# Mutating a nanobody against a cystatin-B-like protein

The target is a cystatin-B-like protein from Hypanus sabinus.

Target sequence: MAPVWTGERPATSDVQNIADAVKSSVEHHIGHKLTTYIAKTCRDQDQPCMLGKLYLIKIDISNNNVLHIEVFVPRQHSISDSVLLAVVENFRMSDPLEPLV

Starting nanobody, numbered sequentially along the chain: QVQLQESGGGLVQAGGSLRLSCTTSGFIFGIFSMSWFRQAPGEEREFVGAILVRKDVTYYADSVKGRFTISRDNAKNTFYLQMNSLKTEDTAVYYCAAAQRDRDTGGTTEYWGQGTQVTVSS

A model of the two together, with the target as the first chain:
């Protein structure tokens, strides 16, 4: 069966750790530092060809402002080797977490 | 239908170098990643390395890091595995694989080549 995204679910502490690993990359993309940076929900997709997983993460950055990020997490390396693939800004918390292309 | 063809395998002396090619046909659009795996007889298929195409980020198994390099030639729809400082334990059938983003779902379709033999003699 080809890999597909899971349904949207609450973020765990493990998902927060993934978000934290790419925080500097997110800040570089958006052009400023983030004092609030809380993973709220996620979806994931297995990547057997790359021996890892893709994550979509909904991140609360305060003031009704939400980011959606896509991250590749390698299975055989430390979480610090995670790669930020996309950041999309200006969502609301109620916006569904959808693939970022 | 999407097809991958590996080439460049062969016999090489330990300490030598070899470059494998993986040529894609009819689907360069939408490729998210290209990967190399290898399998020695009686062993499980082992990840060698991958490139995240749009980010130009490469990532390798510890056993080959520093010796193997993945690169690409967009004009030829070809990805390469440059293997340097080869060891007898690098002997295996080498497979390339591609992951393509599904336009409708954001899911992934995976394609695999048929493999090319690399034999490293002492």
């Amino acid at each position: 069966m080809a890999p597909v995204w899971t349904g949207e679910r609450p973020a765990t502490s493990d998902v927060q750790n993934i978000a934290d690993a790419v925080k500097s990359s997110v800040e570089h993309h958006i052009g400023h530092k983030l004092t609030t940076y809380i993973a709220k929900t996620c979806r994931d997709q297995d990547q057997p060809c790359m021996l890892g997983k893709l994550y979509l993460i909904k991140i609360d950055i305060s003031n009704n402002n939400v980011l959606h990020i896509e991250v590749f997490v390698p299975r055989q390396h430390s979480i610090s080797d995670s790669v930020l693939l996309a950041v999309v800004e200006n969502f609301r918390m109620s916006d569904p977490l959808e693939p970022l292309v | 239908q999407v097809q991958l063809q590996e080439s460049g395998g062969g016999l090489v002396q330990a300490g030598g170098s070899l470059r494998l090619s993986c040529t894609t046909s009819g689907f360069i659009f939408g490729i998210f990643s290209m990967s190399w795996f290898r399998q020695a007889p009686g062993e499980e298929r082992e990840f060698v390395g991958a490139i995240l195409v749009r980010k130009d980020v490469t990532y390798y198994a510890d056993s080959v890091k520093g010796r193997f390099t993945i690169s690409r030639d967009n004009a030829k729809n070809t990805f390469y595995l440059q293997m340097n400082s080869l060891k007898t334990e690098d002997t295996a059938v080498y497979y390339c694989a591609a992951a393509q983003r599904d336009r409708d779902t954001g899911g992934t379709t995976e394609y695999w080549g048929q493999g090319t033999q690399v034999t490293v003699s002492s």

Every structure and binding outcome here comes from prediction rather than measurement.

## 1. F32I

Versus the starting design, the F32I mutant is predicted to be about as good a binder. In the nanobody's CDR1, F32 rests against target Q47, M50 and L54, whereas isoleucine only grazes Q47 and L54. The aromatic ring therefore seems dispensable. The starting design remains the running best.

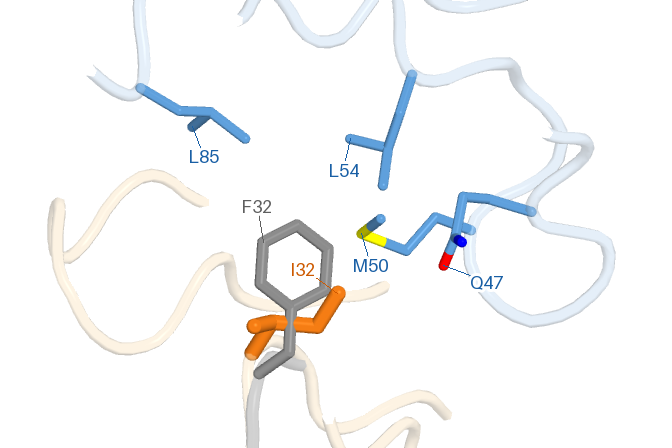
F32I beside target Q47, M50, L54 and L85, with the old side chain gray, the new one orange and target residues blue. Only one of the repeated predictions is pictured each time, with dashes for its possible hydrogen bonds; only those that persist from model to model count as bonds in the text.

## 2. K55I + Y59K

With K55I + Y59K, the mutant is expected to fall far behind the running best. In CDR2, K55 lies against target L85, while Y59 hydrogen-bonds to the target's M50 backbone and packs among M50, F72, P74 and H77. The mutant cannot be placed reliably on the target. Losing the tyrosine's interactions is a plausible cause, but the two mutations cannot be separated.

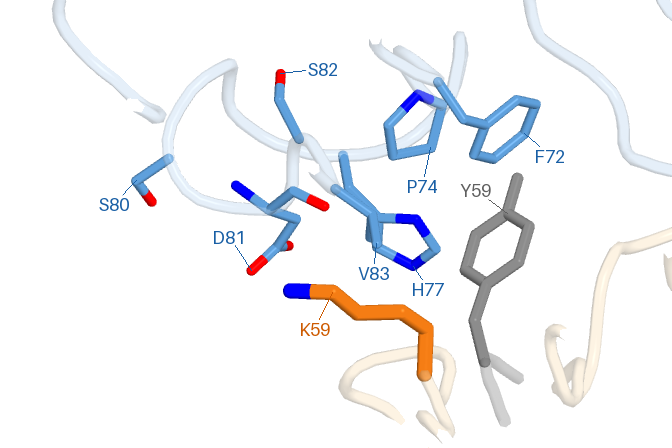
Y59K near target F72, P74, H77, D81 and V83.

## 3. A50S + R101W

Given A50S + R101W, the nanobody is predicted to bind less strongly. A50 in CDR2 only brushes target M50, whereas R101 in CDR3 forms a salt bridge with target E70. Tryptophan cannot supply that positive charge, which may explain the loss, although the mutant's pose is uncertain and the serine could contribute.

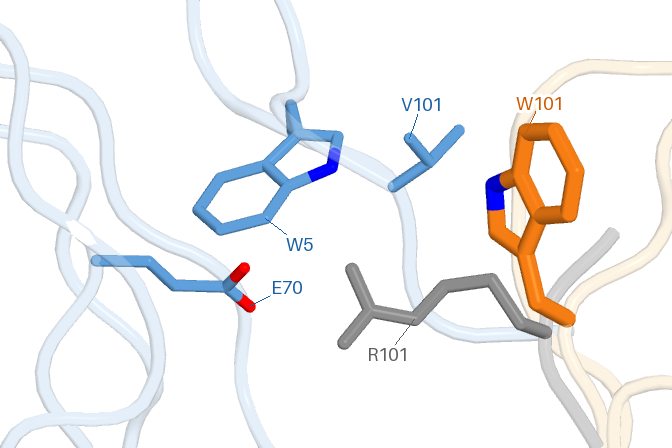
R101W laid onto the earlier design's pose, with target W5, E70 and V101.

## 4. G107D

For G107D, predicted binding improves on the running best. This CDR3 glycine only skims target P3, W5 and Q45. Aspartate packs against target V4 and hydrogen-bonds to the W5 backbone. A firmer hold on the target's N-terminal segment apparently outweighs a lost hydrogen bond between the nanobody's T108 backbone and target Q45. G107D is carried forward.

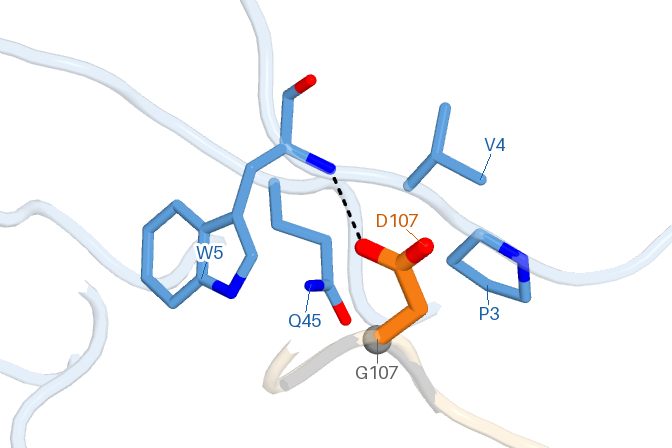
G107D beside target P3, V4, W5 and Q45.

## 5. S33M + Y59L

Owing to S33M + Y59L, the modelled complex weakens. In CDR1, methionine keeps serine's contact with target M50 and also reaches F72. Leucine, unable to make tyrosine's hydrogen bond, leaves target M50, F72 and H77 for D81 and V83. The nanobody shifts, and its S35 and F37 lose their hold on target C49. The new packing seems poor compensation, though either mutation could drive the shift.

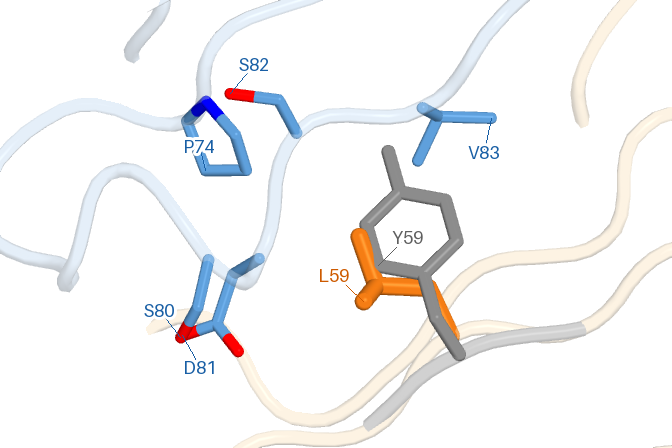
Y59L, with the old binder laid onto the new pose, near target P74, D81 and V83.

## 6. Y59N

Y59N leaves the predicted strength of the interaction about the same. Asparagine gives up the ring's packing on target M50, F72 and H77, but preserves the hydrogen bond to the M50 backbone and adds another to H77. This suggests that well-placed polar contacts can stand in for aromatic bulk here. The running best keeps Y59.

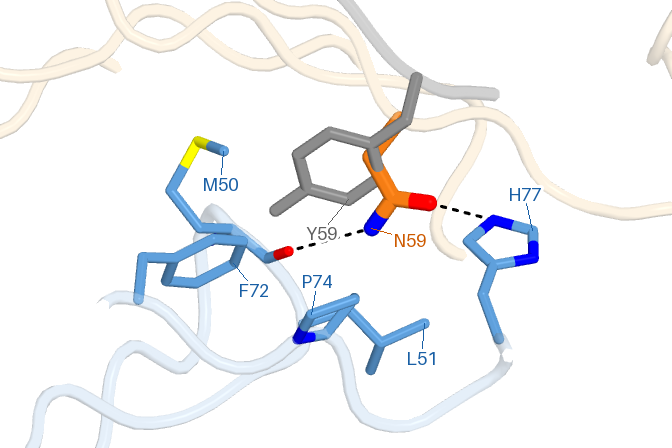
Y59N among target M50, L51, F72, P74 and H77.

## 7. L52V + T105V

Compared with the running best, L52V + T105V is predicted to be the weaker binder. L52 in CDR2 fills a hydrophobic patch formed by target M50, F72 and V83, while the shorter valine scarcely reaches M50 and L85. CDR3 position 105 only brushes target W5 and P99 with either residue. Lost packing at 52 is thus the likelier explanation, though it is not isolated.

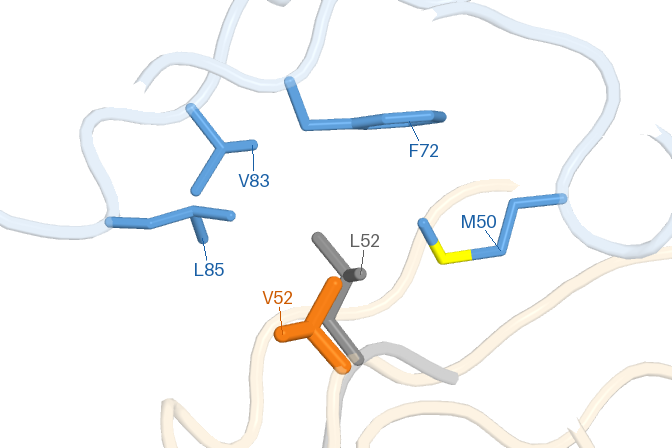
L52V facing target M50, F72, V83 and L85.

## 8. S33Y

If S33Y is made, the mutant is expected roughly to match the running best. Serine contacts target M50, and tyrosine extends that packing to Q47 and C49 while hydrogen-bonding to Q47. However, nanobody D107 loses its bond to target W5, and nanobody Y59 switches its hydrogen bond from the backbone of target M50 to that of D81. Gains and losses appear to cancel, and S33 stays.

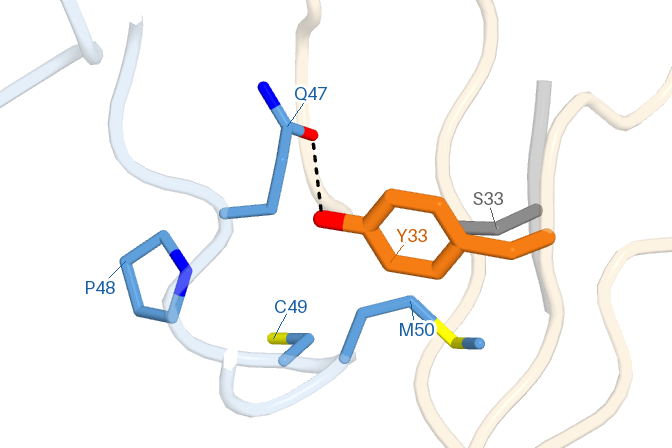
S33Y beside target Q47, P48, C49 and M50.

## 9. Y59L + T108G

Carrying Y59L + T108G, the nanobody is predicted to bind less tightly. Leucine retains only the packing on target F72. In CDR3, glycine keeps the main-chain hydrogen bond to target P3, but loses threonine's packing there and its hydrogen bonds to target Q45 and Q47. Both mutations remove a bonded hydroxyl group, so either could be costly.

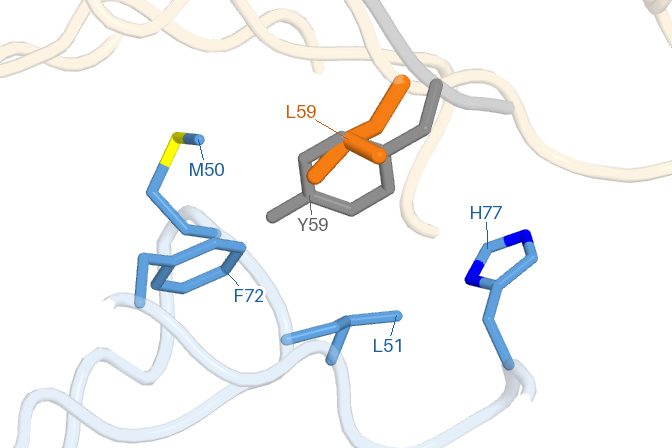
Y59L near target M50, L51, F72 and H77.

## 10. R54Q + R101W

For R54Q + R101W, computed binding deteriorates sharply. R54 in CDR2 has no lasting contact with the target, whereas R101 pairs with target E70 and leans on target V101. No dependable pose emerges. Suspicion again falls on the lost salt bridge, although removing the charge at 54 may also matter.

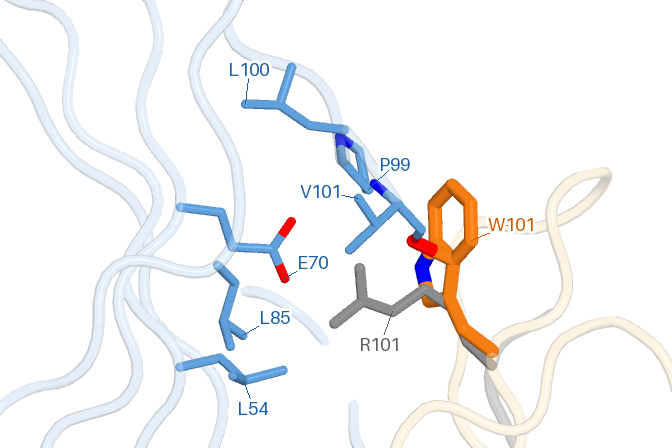
R101W near target L54, E70, L85 and V101.

## 11. T108Y

As a result of T108Y, the complex is predicted to weaken. Tyrosine packs against target Q45, Q47 and L54 and hydrogen-bonds to E70, but abandons threonine's bonds to target P3, Q45 and Q47. Nanobody G106 also loses its bond to Q45. The large ring probably disrupts a polar network that suits the compact threonine.

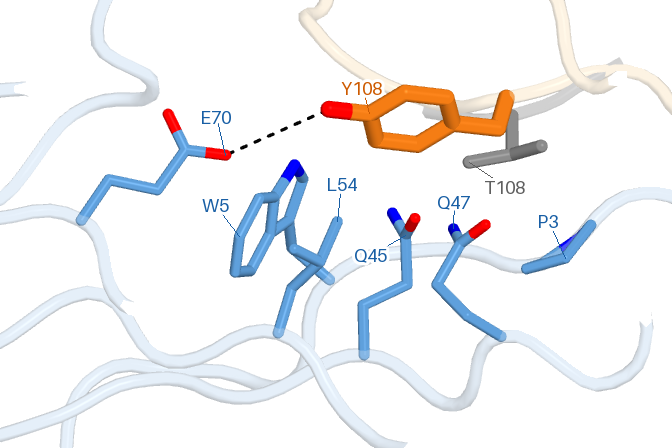
T108Y among target P3, Q45, Q47, L54 and E70.

## 12. F32I + K55G

F32I + K55G makes little difference to the predicted strength of the interaction. Isoleucine trades phenylalanine's packing on target M50, L54 and L85 for glancing contact with Q47 and L54. Glycine forfeits lysine's hydrogen bond to the target L84 backbone and its packing on L85. Neither original side chain seems essential, though a new bond from nanobody R101 to the target L100 backbone may compensate. Neither mutation is kept.

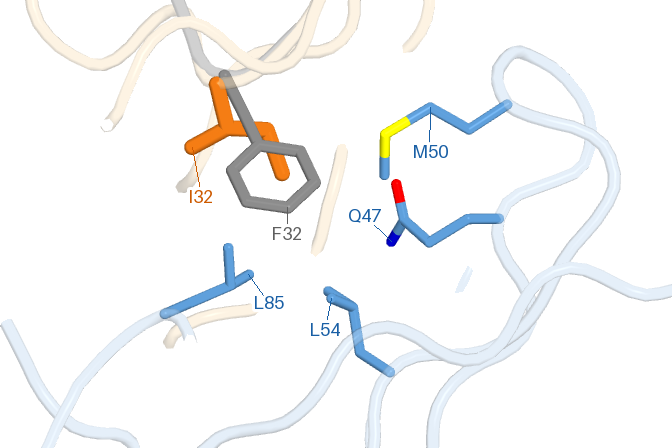
F32I near target Q47, M50, L54 and L85.

## 13. R101F + G106N

Against the running best, R101F + G106N is predicted to be a much weaker binder. Phenylalanine cannot replace the salt bridge to target E70. In CDR3, the G106 backbone hydrogen-bonds to target W5 and Q45, perhaps in a conformation that asparagine adopts less readily. Without a trustworthy pose for the mutant, both explanations remain open.

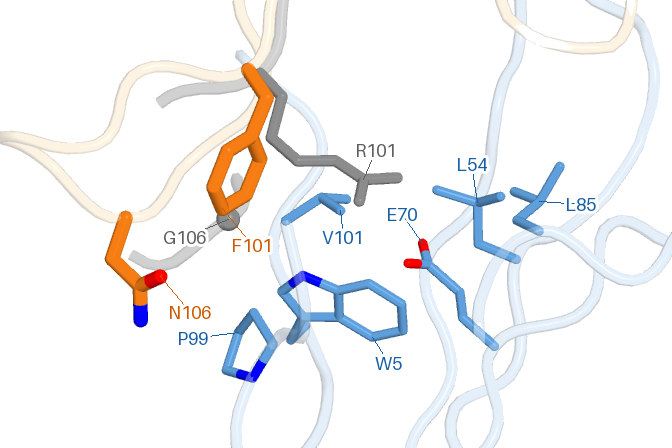
R101F + G106N laid onto the earlier design's pose, with target W5, L54, E70 and V101.

## 14. S35Y

If S35Y is introduced, the running best is expected to remain the better binder. The small CDR1 serine hydrogen-bonds to the backbone of target C49. Tyrosine instead packs against target M50 and F72, and the nanobody moves, drawing its F32 and S33 away from M50. There appears to be too little room for a ring in the original pose.

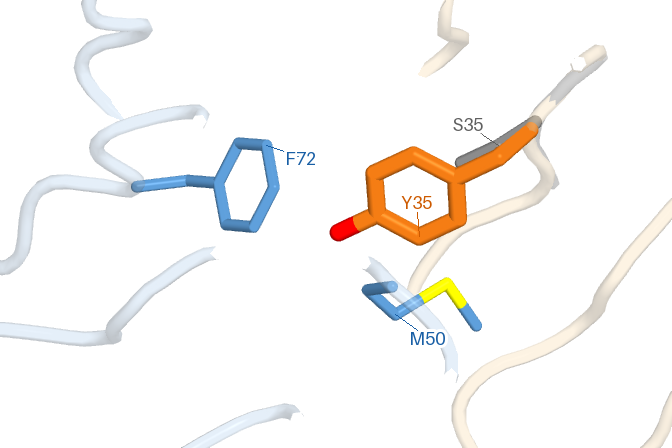
S35Y, with the old binder laid onto the new pose, beside target M50 and F72.

## 15. E110D

With E110D, the nanobody is predicted to bind about as strongly. E110 in CDR3 touches target P3 and C49 and hydrogen-bonds to the C49 backbone. The shorter aspartate retains only the C49 packing, and nanobody T108 loses its main-chain bond to P3. Nanobody S35 gains packing on C49, but the contacts do not fully explain the tolerance. E110 stays.

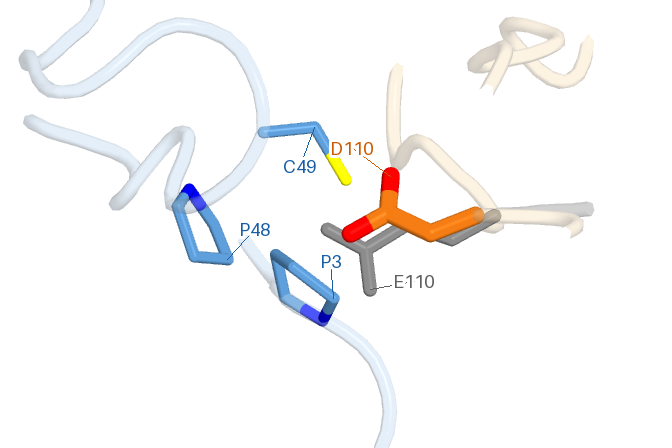
E110D beside target P3, P48 and C49.

## 16. Y59I + D107F

For Y59I + D107F, predicted binding falls steeply. The original side chains hydrogen-bond to the target backbone, Y59 at M50 and D107 at W5, and neither hydrophobic replacement can do so. Losing those bonds is a reasonable explanation, but the mutant's placement is too uncertain to confirm it or to divide the blame.

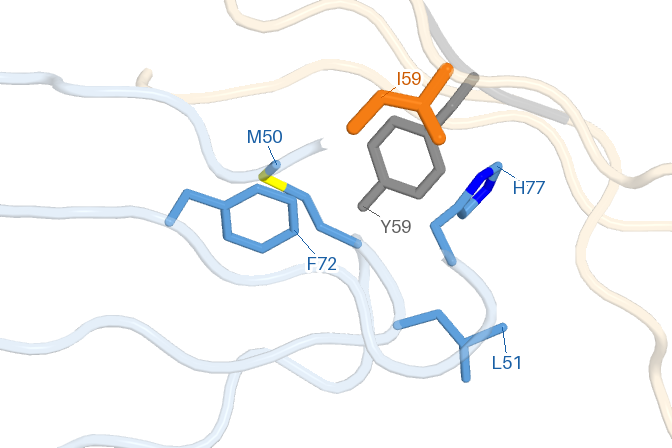
Y59I near target M50, L51, F72 and H77.

## 17. K55P + D104I

Owing to K55P + D104I, the modelled complex strengthens. Proline exchanges lysine's contacts with target L84 and L85 for packing on V83, and may stiffen CDR2. In CDR3, D104 has no persistent partner, while isoleucine lightly touches target V101. Nanobody T108 also regains its backbone bond to target Q45, and nanobody S35 packs against target C49. Neither mutation can be credited alone, and both join G107D in the running best.

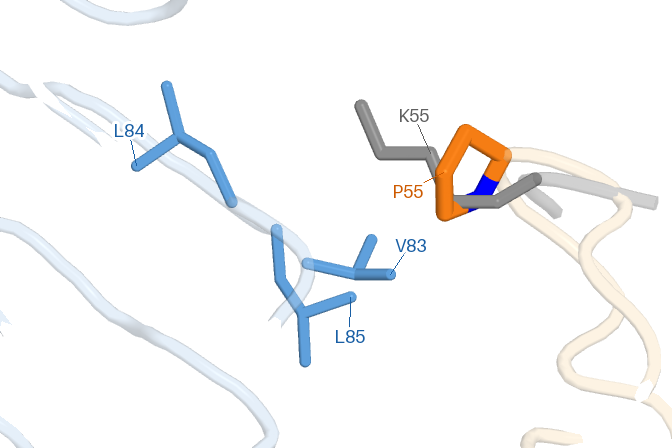
K55P beside target V83, L84 and L85.

## 18. F32V + I104L

F32V + I104L weakens the predicted interaction. Valine loses phenylalanine's packing on target L54 and L85, and leucine loses the light touch on target V101. The bond from the nanobody's T108 backbone to target Q45 disappears again. Since isoleucine is tolerated at 32, valine may be just too short, or side-chain shape at 104 may matter. Neither mutation is kept.

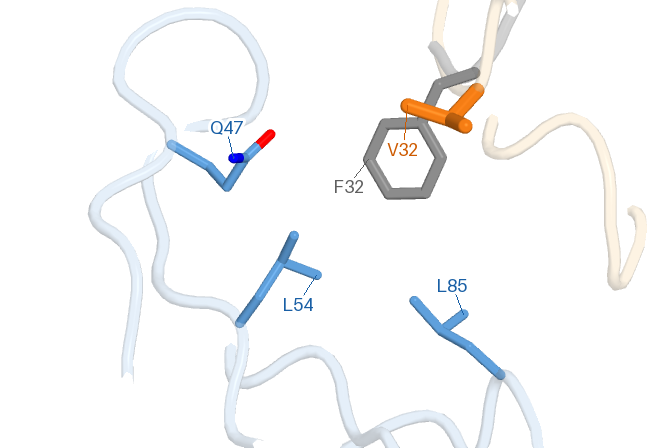
F32V near target Q47, L54 and L85.

## The final design and what the target wants

The best design overall is K55P + D104I + G107D. It is predicted to bind far better than the starting nanobody, with moderate confidence in the modelled interface.

Final sequence: QVQLQESGGGLVQAGGSLRLSCTTSGFIFGIFSMSWFRQAPGEEREFVGAILVRPDVTYYADSVKGRFTISRDNAKNTFYLQMNSLKTEDTAVYYCAAAQRDRITGDTTEYWGQGTQVTVSS

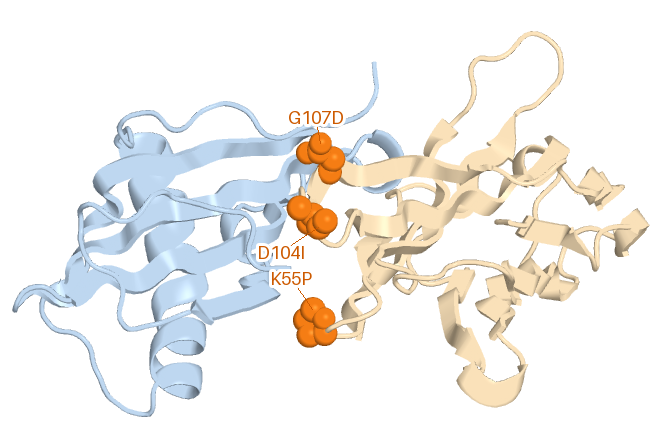
The final complex, with the target pale blue, the nanobody pale orange and the side chains changed by K55P + D104I + G107D as orange spheres.

The predictions favor close packing around target C49, M50, F72 and V83. On the nanobody, framework F37 and W112 cover C49, a small polar S35 bonds to its backbone, and a leucine at 52 spans the other three. Position 59 appears to need a neutral hydrogen-bonding side chain, either tyrosine or asparagine.

In CDR3, the predictions favor arginine at 101 opposite target E70, although every replacement there comes with a second mutation. They also favor G106, D107 and T108, which hydrogen-bond to the target's N-terminal segment, Q45 and Q47. G107D is the only gain traced to a single mutation, while P55 and I104 are favored as a pair.

F32I, S33Y and E110D are tolerated without predicted benefit. The clearest changes to avoid are bulky rings at nanobody positions 35 and 108. The paired mutants also argue against shortening 52, placing an aliphatic residue or lysine at 59, and trading the charge at 101 for an aromatic ring.